# Side-chain choices in a minibinder against a DUF2524 domain-containing protein

The target is a DUF2524 domain-containing protein.

Target sequence: MAERQSLESYITQAEQAVEYAKEQLDLGMRQEHYNTMEYSDAQLQLEQAYNDLQTMQQHANDEQREQLNRARMAIRQLQHQMIITPH

Starting binder sequence: SIRDRFKEFVFLFIAYAEYDTSEAGAQRVEDFYESVKADIESSGEDLSGLGQKLRLARAQFRIFADAVEDGQPEDVMADLREHLVAKLEALIQ

Computed backbone of the complex, before any changes:
Amino acid sequence: MAERQSLESYITQAEQAVEYAKEQLDLGMRQEHYNTMEYSDAQLQLEQAYNDLQTMQQHANDEQREQLNRARMAIRQLQHQMIITPH
Amino acid sequence: SIRDRFKEFVFLFIAYAEYDTSEAGAQRVEDFYESVKADIESSGEDLSGLGQKLRLARAQFRIFADAVEDGQPEDVMADLREHLVAKLEALIQ
């Protein structure tokens, strides 16, 4: 455990990754300002955030676990959308 | 070549997704990923672009494998499989 980050910090990082990925998904759907490198970077940031939240599950109480589960589900739903969206 | 090894990983992932979603199948994909990752890291060449493609393909593998483990509905899995295979085939062109 090299750093001690609060659950709130991990949730905030996940929310930032989700927001960035939603922006890239929207740009990909419009086709005019799509950038494949930024889209792929957003996909990788989502996966990193997912893995960080999964690690936090080991230290979470029941209420925190529910919050983490909702955040991870939101990430997987967006990752799924980014895979099936043509661009 | 390392590029040929990356293509082999993608083909192995596609085979897993289409024909063999067992735990053993998933493990073979994970093991091969680690092998290709190690080859890239030890090459001493600037393979950052290939490394990024590998990381992306592996992230997509985890999304699919987690969906299998979660028992997602067959229509969800079929749709995800179809799009993933198309993207992976494009990635190795």

Every structure and binding outcome described here comes from computation, not from experiment.

1. The starting design is the first reference, and the first mutation is Ala59Lys, in helix 3 of the binder, where alanine rests against target Glu47. Predicted affinity falls far below that of the reference. The variant cannot be placed on the target with confidence. Lysine beside glutamate looks attractive on paper, but the site may have too little room for a long side chain.

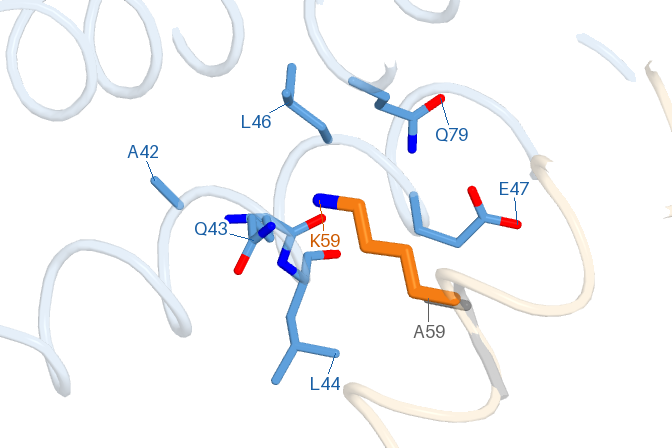
Ala59Lys overlaid on the reference pose near target Gln43, Glu47 and Gln79, with the old side chain in gray, the new one in orange and target residues in blue. These views use one predicted model apiece and draw its polar contacts as dashes; the text goes by what most predictions agree on, which may be fewer bonds.

2. Leu56Pro changes a helix 3 residue of the binder that lies against target Gln43. The predicted outcome for binding is a steep decline, and no reliable pose emerges. Proline lacks the backbone NH that helical hydrogen bonding needs and offers less nonpolar surface than leucine, so either loss could be responsible.

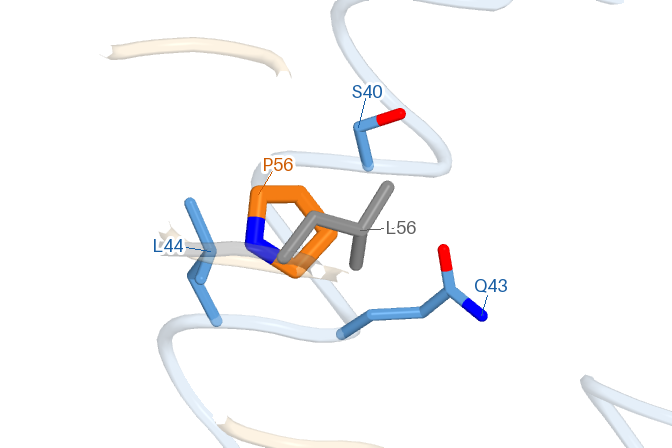
Leu56Pro overlaid on the reference pose, with target Ser40, Gln43 and Leu44.

3. Ile63Asn replaces a helix 3 isoleucine that touches target Arg76, Gln79 and Ile83. The prediction is a severe impairment of binding. The modelled complex is too uncertain to show new contacts, but a polar amide is plausibly a poor substitute for a branched hydrocarbon next to the target's isoleucine.

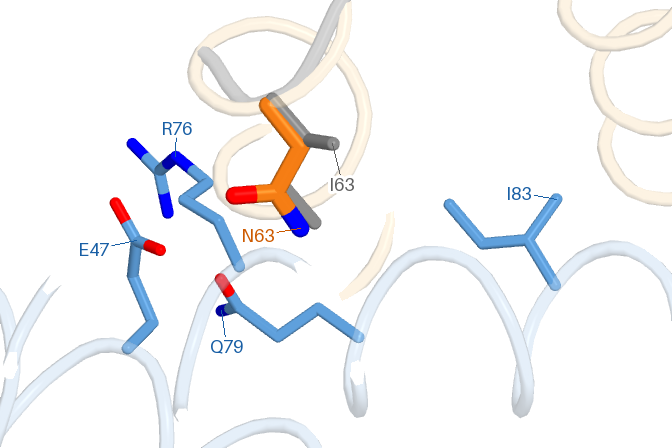
Ile63Asn overlaid on the reference pose, with target Arg76, Gln79 and Ile83.

4. Leu56Gln returns to the binder leucine that meets target Gln43. The binder bearing it is expected to stick far less well than the reference, and its placement is uncertain. Glutamine is comfortable in helices, which suggests that this position needs leucine's nonpolar surface as well as an intact backbone.

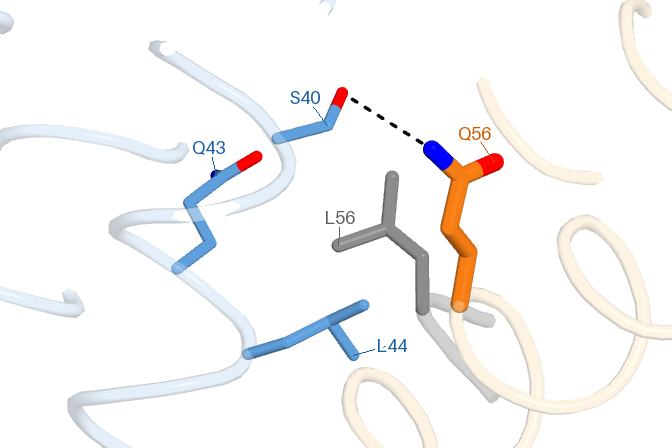
Leu56Gln beside target Ser40, Gln43 and Leu44.

5. Pro73Asp alters a binder loop residue with no steady contact to the target. Predicted affinity roughly matches the reference. Aspartate makes no lasting contact either, so the new charge probably lies too far from the target to matter. The mutation is not kept.

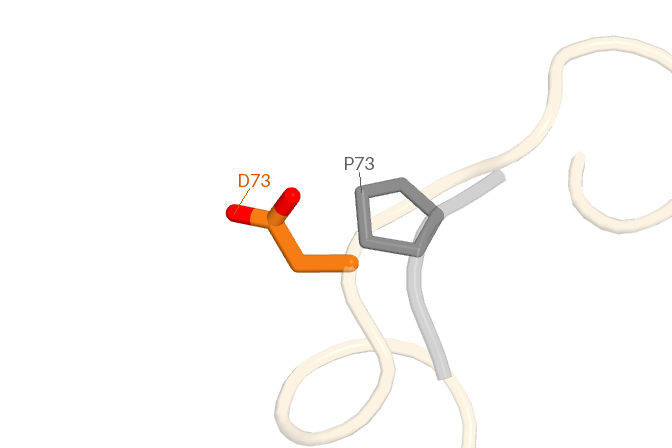
Pro73Asp in a binder loop, with no target residue near enough to draw.

6. Leu80Ala shortens a side chain in binder helix 4 that sits against target His80 and Ile83. The computed result is a large decline in binding, with no dependable pose. Alanine suits a helix well, so the likelier problem is that a methyl group cannot cover the target surface that leucine does.

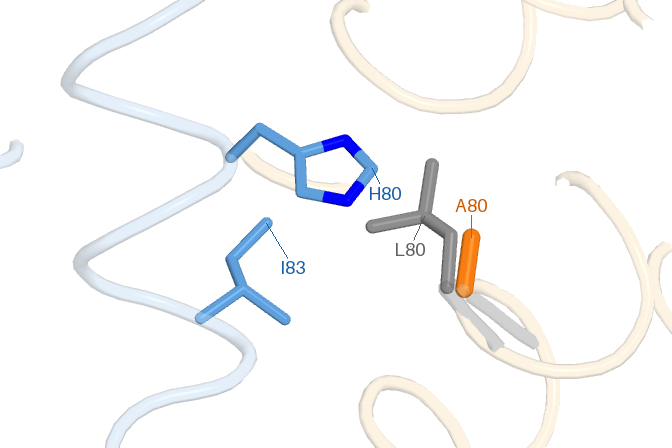
Leu80Ala overlaid on the reference pose, with target His80 and Ile83.

7. Ala59Arg puts arginine in place of the binder alanine facing target Glu47. A major impairment of binding is predicted, and no convincing complex forms in the model. As with lysine, the cost of fitting a long side chain seems to outweigh any benefit from pairing opposite charges.

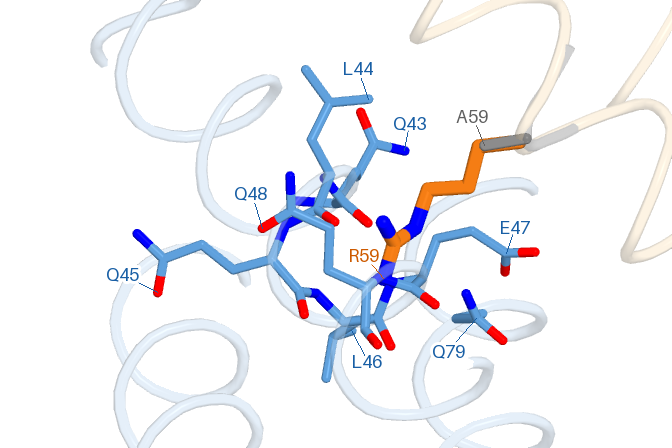
Ala59Arg overlaid on the reference pose, with target Gln43, Leu44, Glu47 and Gln79.

8. Leu80Phe exchanges the binder leucine on target His80 and Ile83 for an aromatic residue. This binder is predicted to stick better, and it becomes the reference. Phenylalanine keeps the same partners, while binder His83 and Lys87 stop packing against target Ile83. The broad ring probably covers its patch more fully, enough to offset those losses.

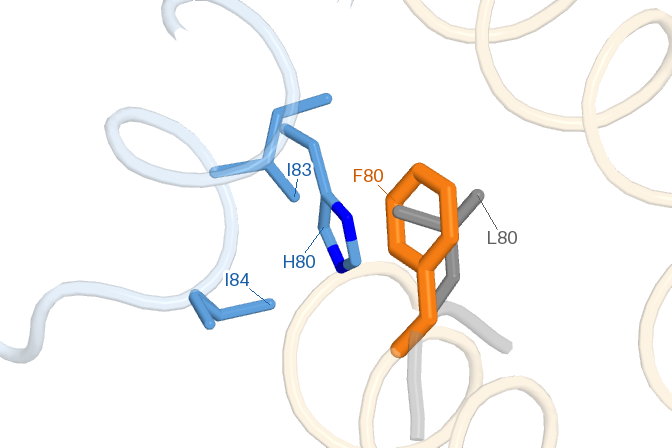
Leu80Phe beside target His80, Ile83 and Ile84.

9. Glu69Ala, made with Phe80 in place, removes a charge from a helix 3 position that has no consistent target partner. Computed affinity is about level with the reference. Alanine also stays out of the interface, which likely explains the indifference, and Glu69 is retained.

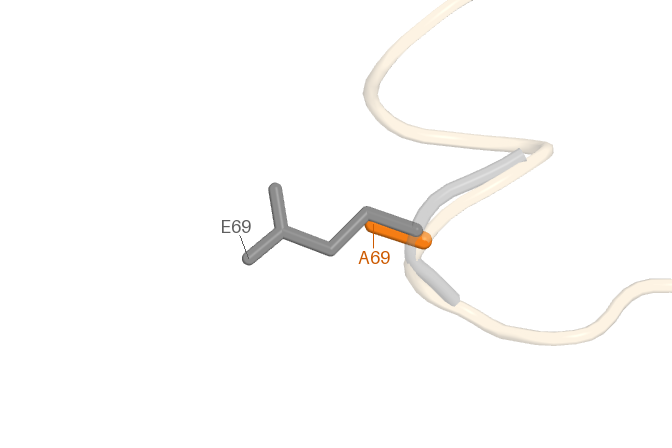
Glu69Ala in binder helix 3, with no target residue within drawing range.

10. Phe80Gln swaps the binder ring lying on target His80 and Ile83 for an amide. The predicted outcome is a sharp decline in binding, and the pose becomes unreliable. Glutamine has more reach than alanine, yet both fare badly, so the position appears to need nonpolar bulk rather than length alone.

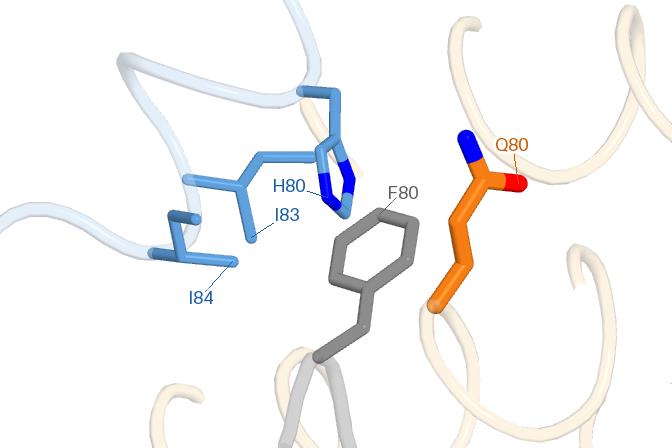
Phe80Gln beside target His80, Ile83 and Ile84.

11. Ile63Asn is now made in the Phe80 binder, again replacing the isoleucine against target Arg76, Gln79 and Ile83. The prediction is impaired binding. This time there is a pose to read: asparagine hydrogen-bonds to target Gln79 and touches both it and Ile83, but no longer packs against Arg76. The new bond apparently does not repay the lost packing and the cost of taking an amide out of water.

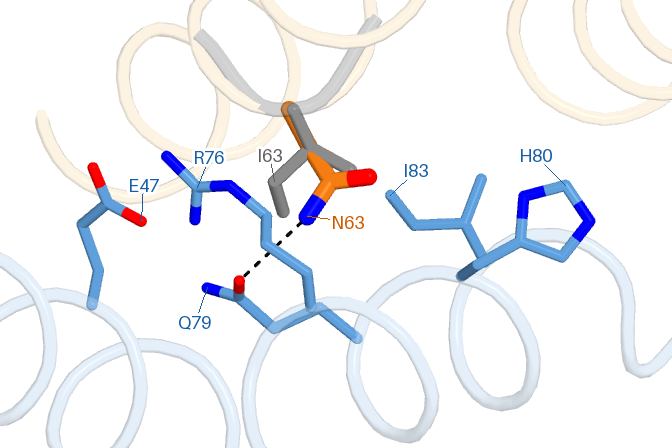
Ile63Asn among target Arg76, Gln79, His80 and Ile83.

12. Ala59Arg is also repeated in the Phe80 binder, at the alanine that contacts target Glu47. The variant is expected to hold the target far more weakly than the reference does. Once more it has no trustworthy pose. The ring on helix 4 seems unable to make up for what is probably crowding at helix 3.

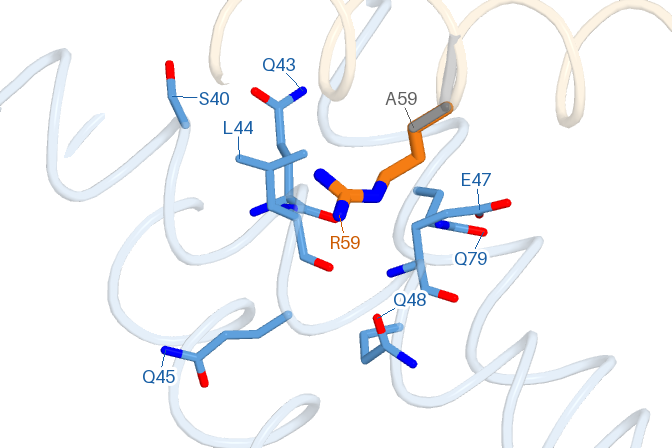
Ala59Arg overlaid on the reference pose, with target Ser40, Gln43, Glu47 and Gln79.

13. Ile63Val trims a carbon from the binder side chain that meets target Arg76, Gln79 and Ile83. Predicted affinity increases, and this design, carrying Ile63Val/Leu80Phe, becomes the reference. Valine keeps the same partners. Elsewhere, binder Gln60 gains a hydrogen bond to target Gln43, binder His83 loses one to the backbone of target Ile84, and binder Arg62 comes near the similarly charged target Arg76. The contact changes are mixed, but a smaller branched residue may let helix 3 settle more comfortably.

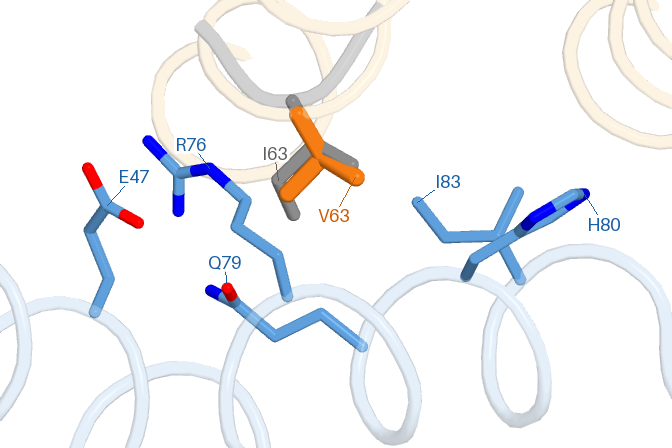
Ile63Val among target Glu47, Arg76, Gln79 and Ile83.

14. Glu82Lys reverses a charge on binder helix 4, at a position with no stable target contact. The computed outcome for binding is essentially no change, and the reference stands. Lysine finds no partner either. Even on a helix that forms part of the interface, a residue that does not engage the target can apparently take either charge.

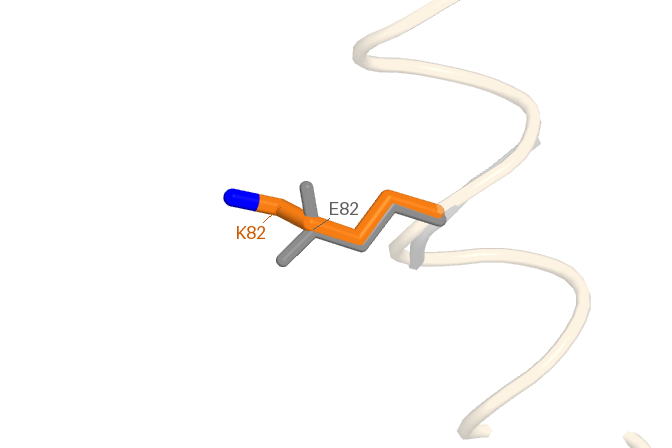
Glu82Lys in binder helix 4, with no target residue close enough to show.

15. Leu56Ser places a small hydroxyl side chain where the binder's leucine leans on target Gln43. Binding is predicted to be badly impaired. Serine hydrogen-bonds to target Gln43 and touches target Leu44, while binder Gln60 loses its own bond to Gln43. Binder Lys87 now packs against target Ile83, and binder Arg62 moves away from target Arg76. Taken with proline and glutamine, this suggests that leucine's nonpolar bulk is worth more here than a polar contact.

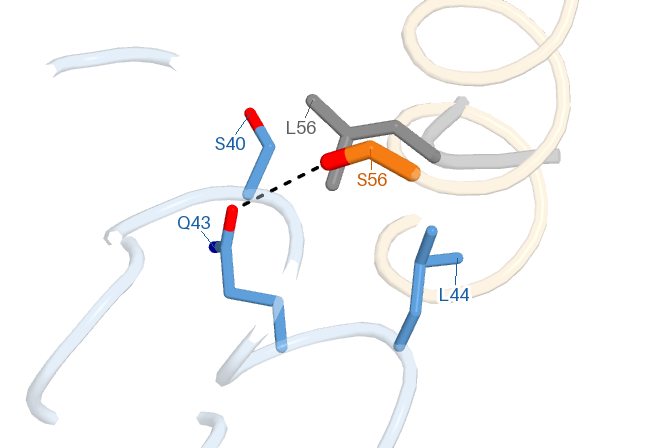
Leu56Ser beside target Ser40, Gln43 and Leu44.

16. Phe80Lys replaces the binder ring on target His80 and Ile83 with a flexible, charged chain. The resulting binder is modelled as sticking much less well than the reference. Lysine touches and hydrogen-bonds to target His80, and binder Lys87 gains a hydrogen bond to target His87, but the new side chain misses target Ile83. Covering that hydrophobic residue probably matters more than the added bonds.

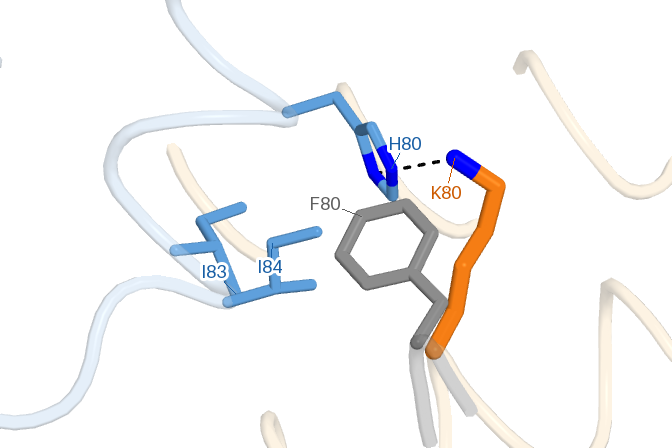
Phe80Lys beside target His80, Ile83 and Ile84.

17. Val63Thr turns a methyl into a hydroxyl on the binder residue lying against target Arg76, Gln79 and Ile83. Predicted affinity is about equal to the reference, so valine stays. Threonine keeps those partners and adds target His80, while binder Asp66 gains packing against target Arg76. Unlike asparagine, threonine shares valine's branch at the beta carbon, so a compact, branched shape seems more important here than strict hydrophobicity.

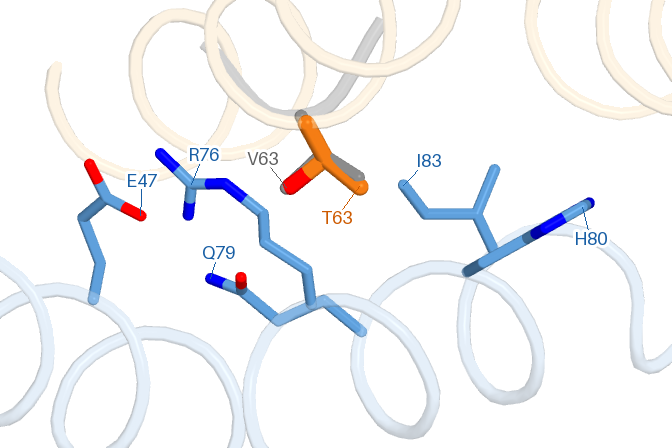
Val63Thr among target Arg76, Gln79, His80 and Ile83.

18. Leu84Lys introduces a charge in binder helix 4, where leucine contacts target Ile83. The expected outcome is a large decline in binding. Lysine still touches that isoleucine, but hydrogen bonds disappear between binder Gln60 and target Gln43, and between binder Lys87 and the backbone of target Thr85. A charge beside a hydrophobic patch is likely costly and may shift the binder enough to disturb distant contacts.

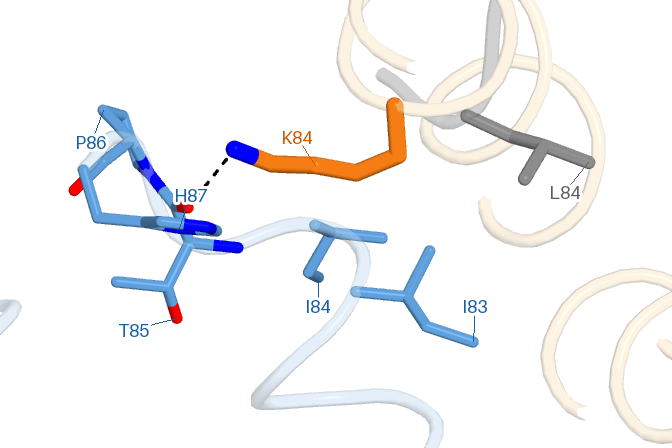
Leu84Lys beside target Ile83, Ile84, Thr85 and His87.

19. Ala59Asn puts a neutral, medium-sized amide at the binder position resting on target Glu47. The prediction is an impairment of binding, and alanine stays. Asparagine keeps that contact and hydrogen-bonds to target Gln79, but binder Gln60 loses its bond to target Gln43. The penalty is milder than with lysine or arginine, as would be expected if space is the main constraint.

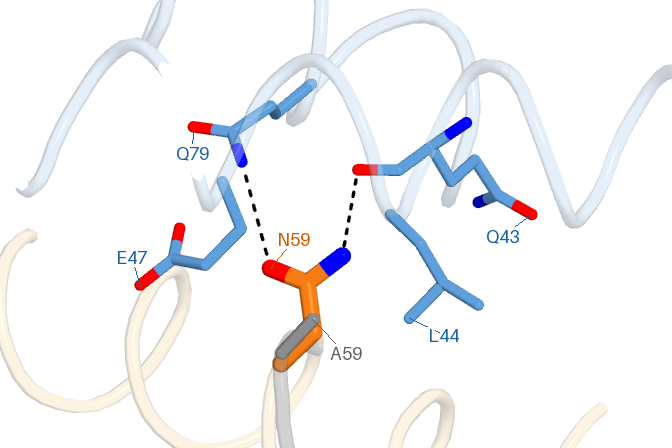
Ala59Asn among target Gln43, Leu44, Glu47 and Gln79.

The best design of the series is the reference from round 13. It carries Ile63Val/Leu80Phe and is predicted to bind far better than the starting design.

Final binder sequence: SIRDRFKEFVFLFIAYAEYDTSEAGAQRVEDFYESVKADIESSGEDLSGLGQKLRLARAQFRVFADAVEDGQPEDVMADFREHLVAKLEALIQ

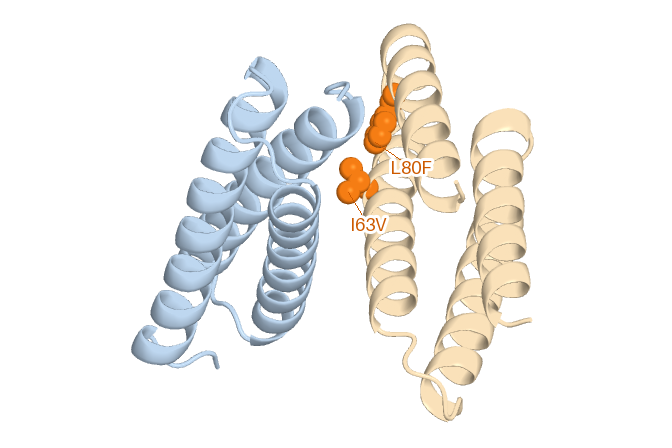
The whole final complex, with the target in pale blue, the binder in pale orange and the side chains changed by Ile63Val/Leu80Phe as orange spheres.

The predictions favor a binder whose helices 3 and 4 close around target Ile83, which is touched by binder Gln60, Val63, Phe80 and Leu84. Binder position 80 does best with a large nonpolar side chain: phenylalanine ranks above leucine, while alanine, glutamine and lysine fare very poorly. Position 63 prefers a compact, beta-branched residue, with valine ahead of isoleucine, threonine about level with valine, and asparagine disfavored. At position 84, leucine is strongly preferred to lysine, the only alternative tried.

Facing target Gln43 and Glu47, the predictions favor leucine at binder position 56 and a side chain as small as alanine at 59. The final model also has binder Gln52 and Arg55 against target Leu44, binder His83 against target Ile84, and a salt bridge from binder Asp66 to target Arg76. Hydrogen bonds run from binder Gln60 to target Gln43, and from binder Lys87 to the backbone of target Met82, Ile83 and Thr85. These additional binder residues are not mutated in any round, so their individual worth is unknown.

Mutations at binder positions 69, 73 and 82, outside the interface, make little predicted difference. The changes to avoid are proline or polar residues at 56, extra bulk at 59 even when its charge complements the target, small or polar residues at 80, and lysine at 84. On this target, a new hydrogen bond is not predicted to make up for the loss of a well-fitting nonpolar side chain.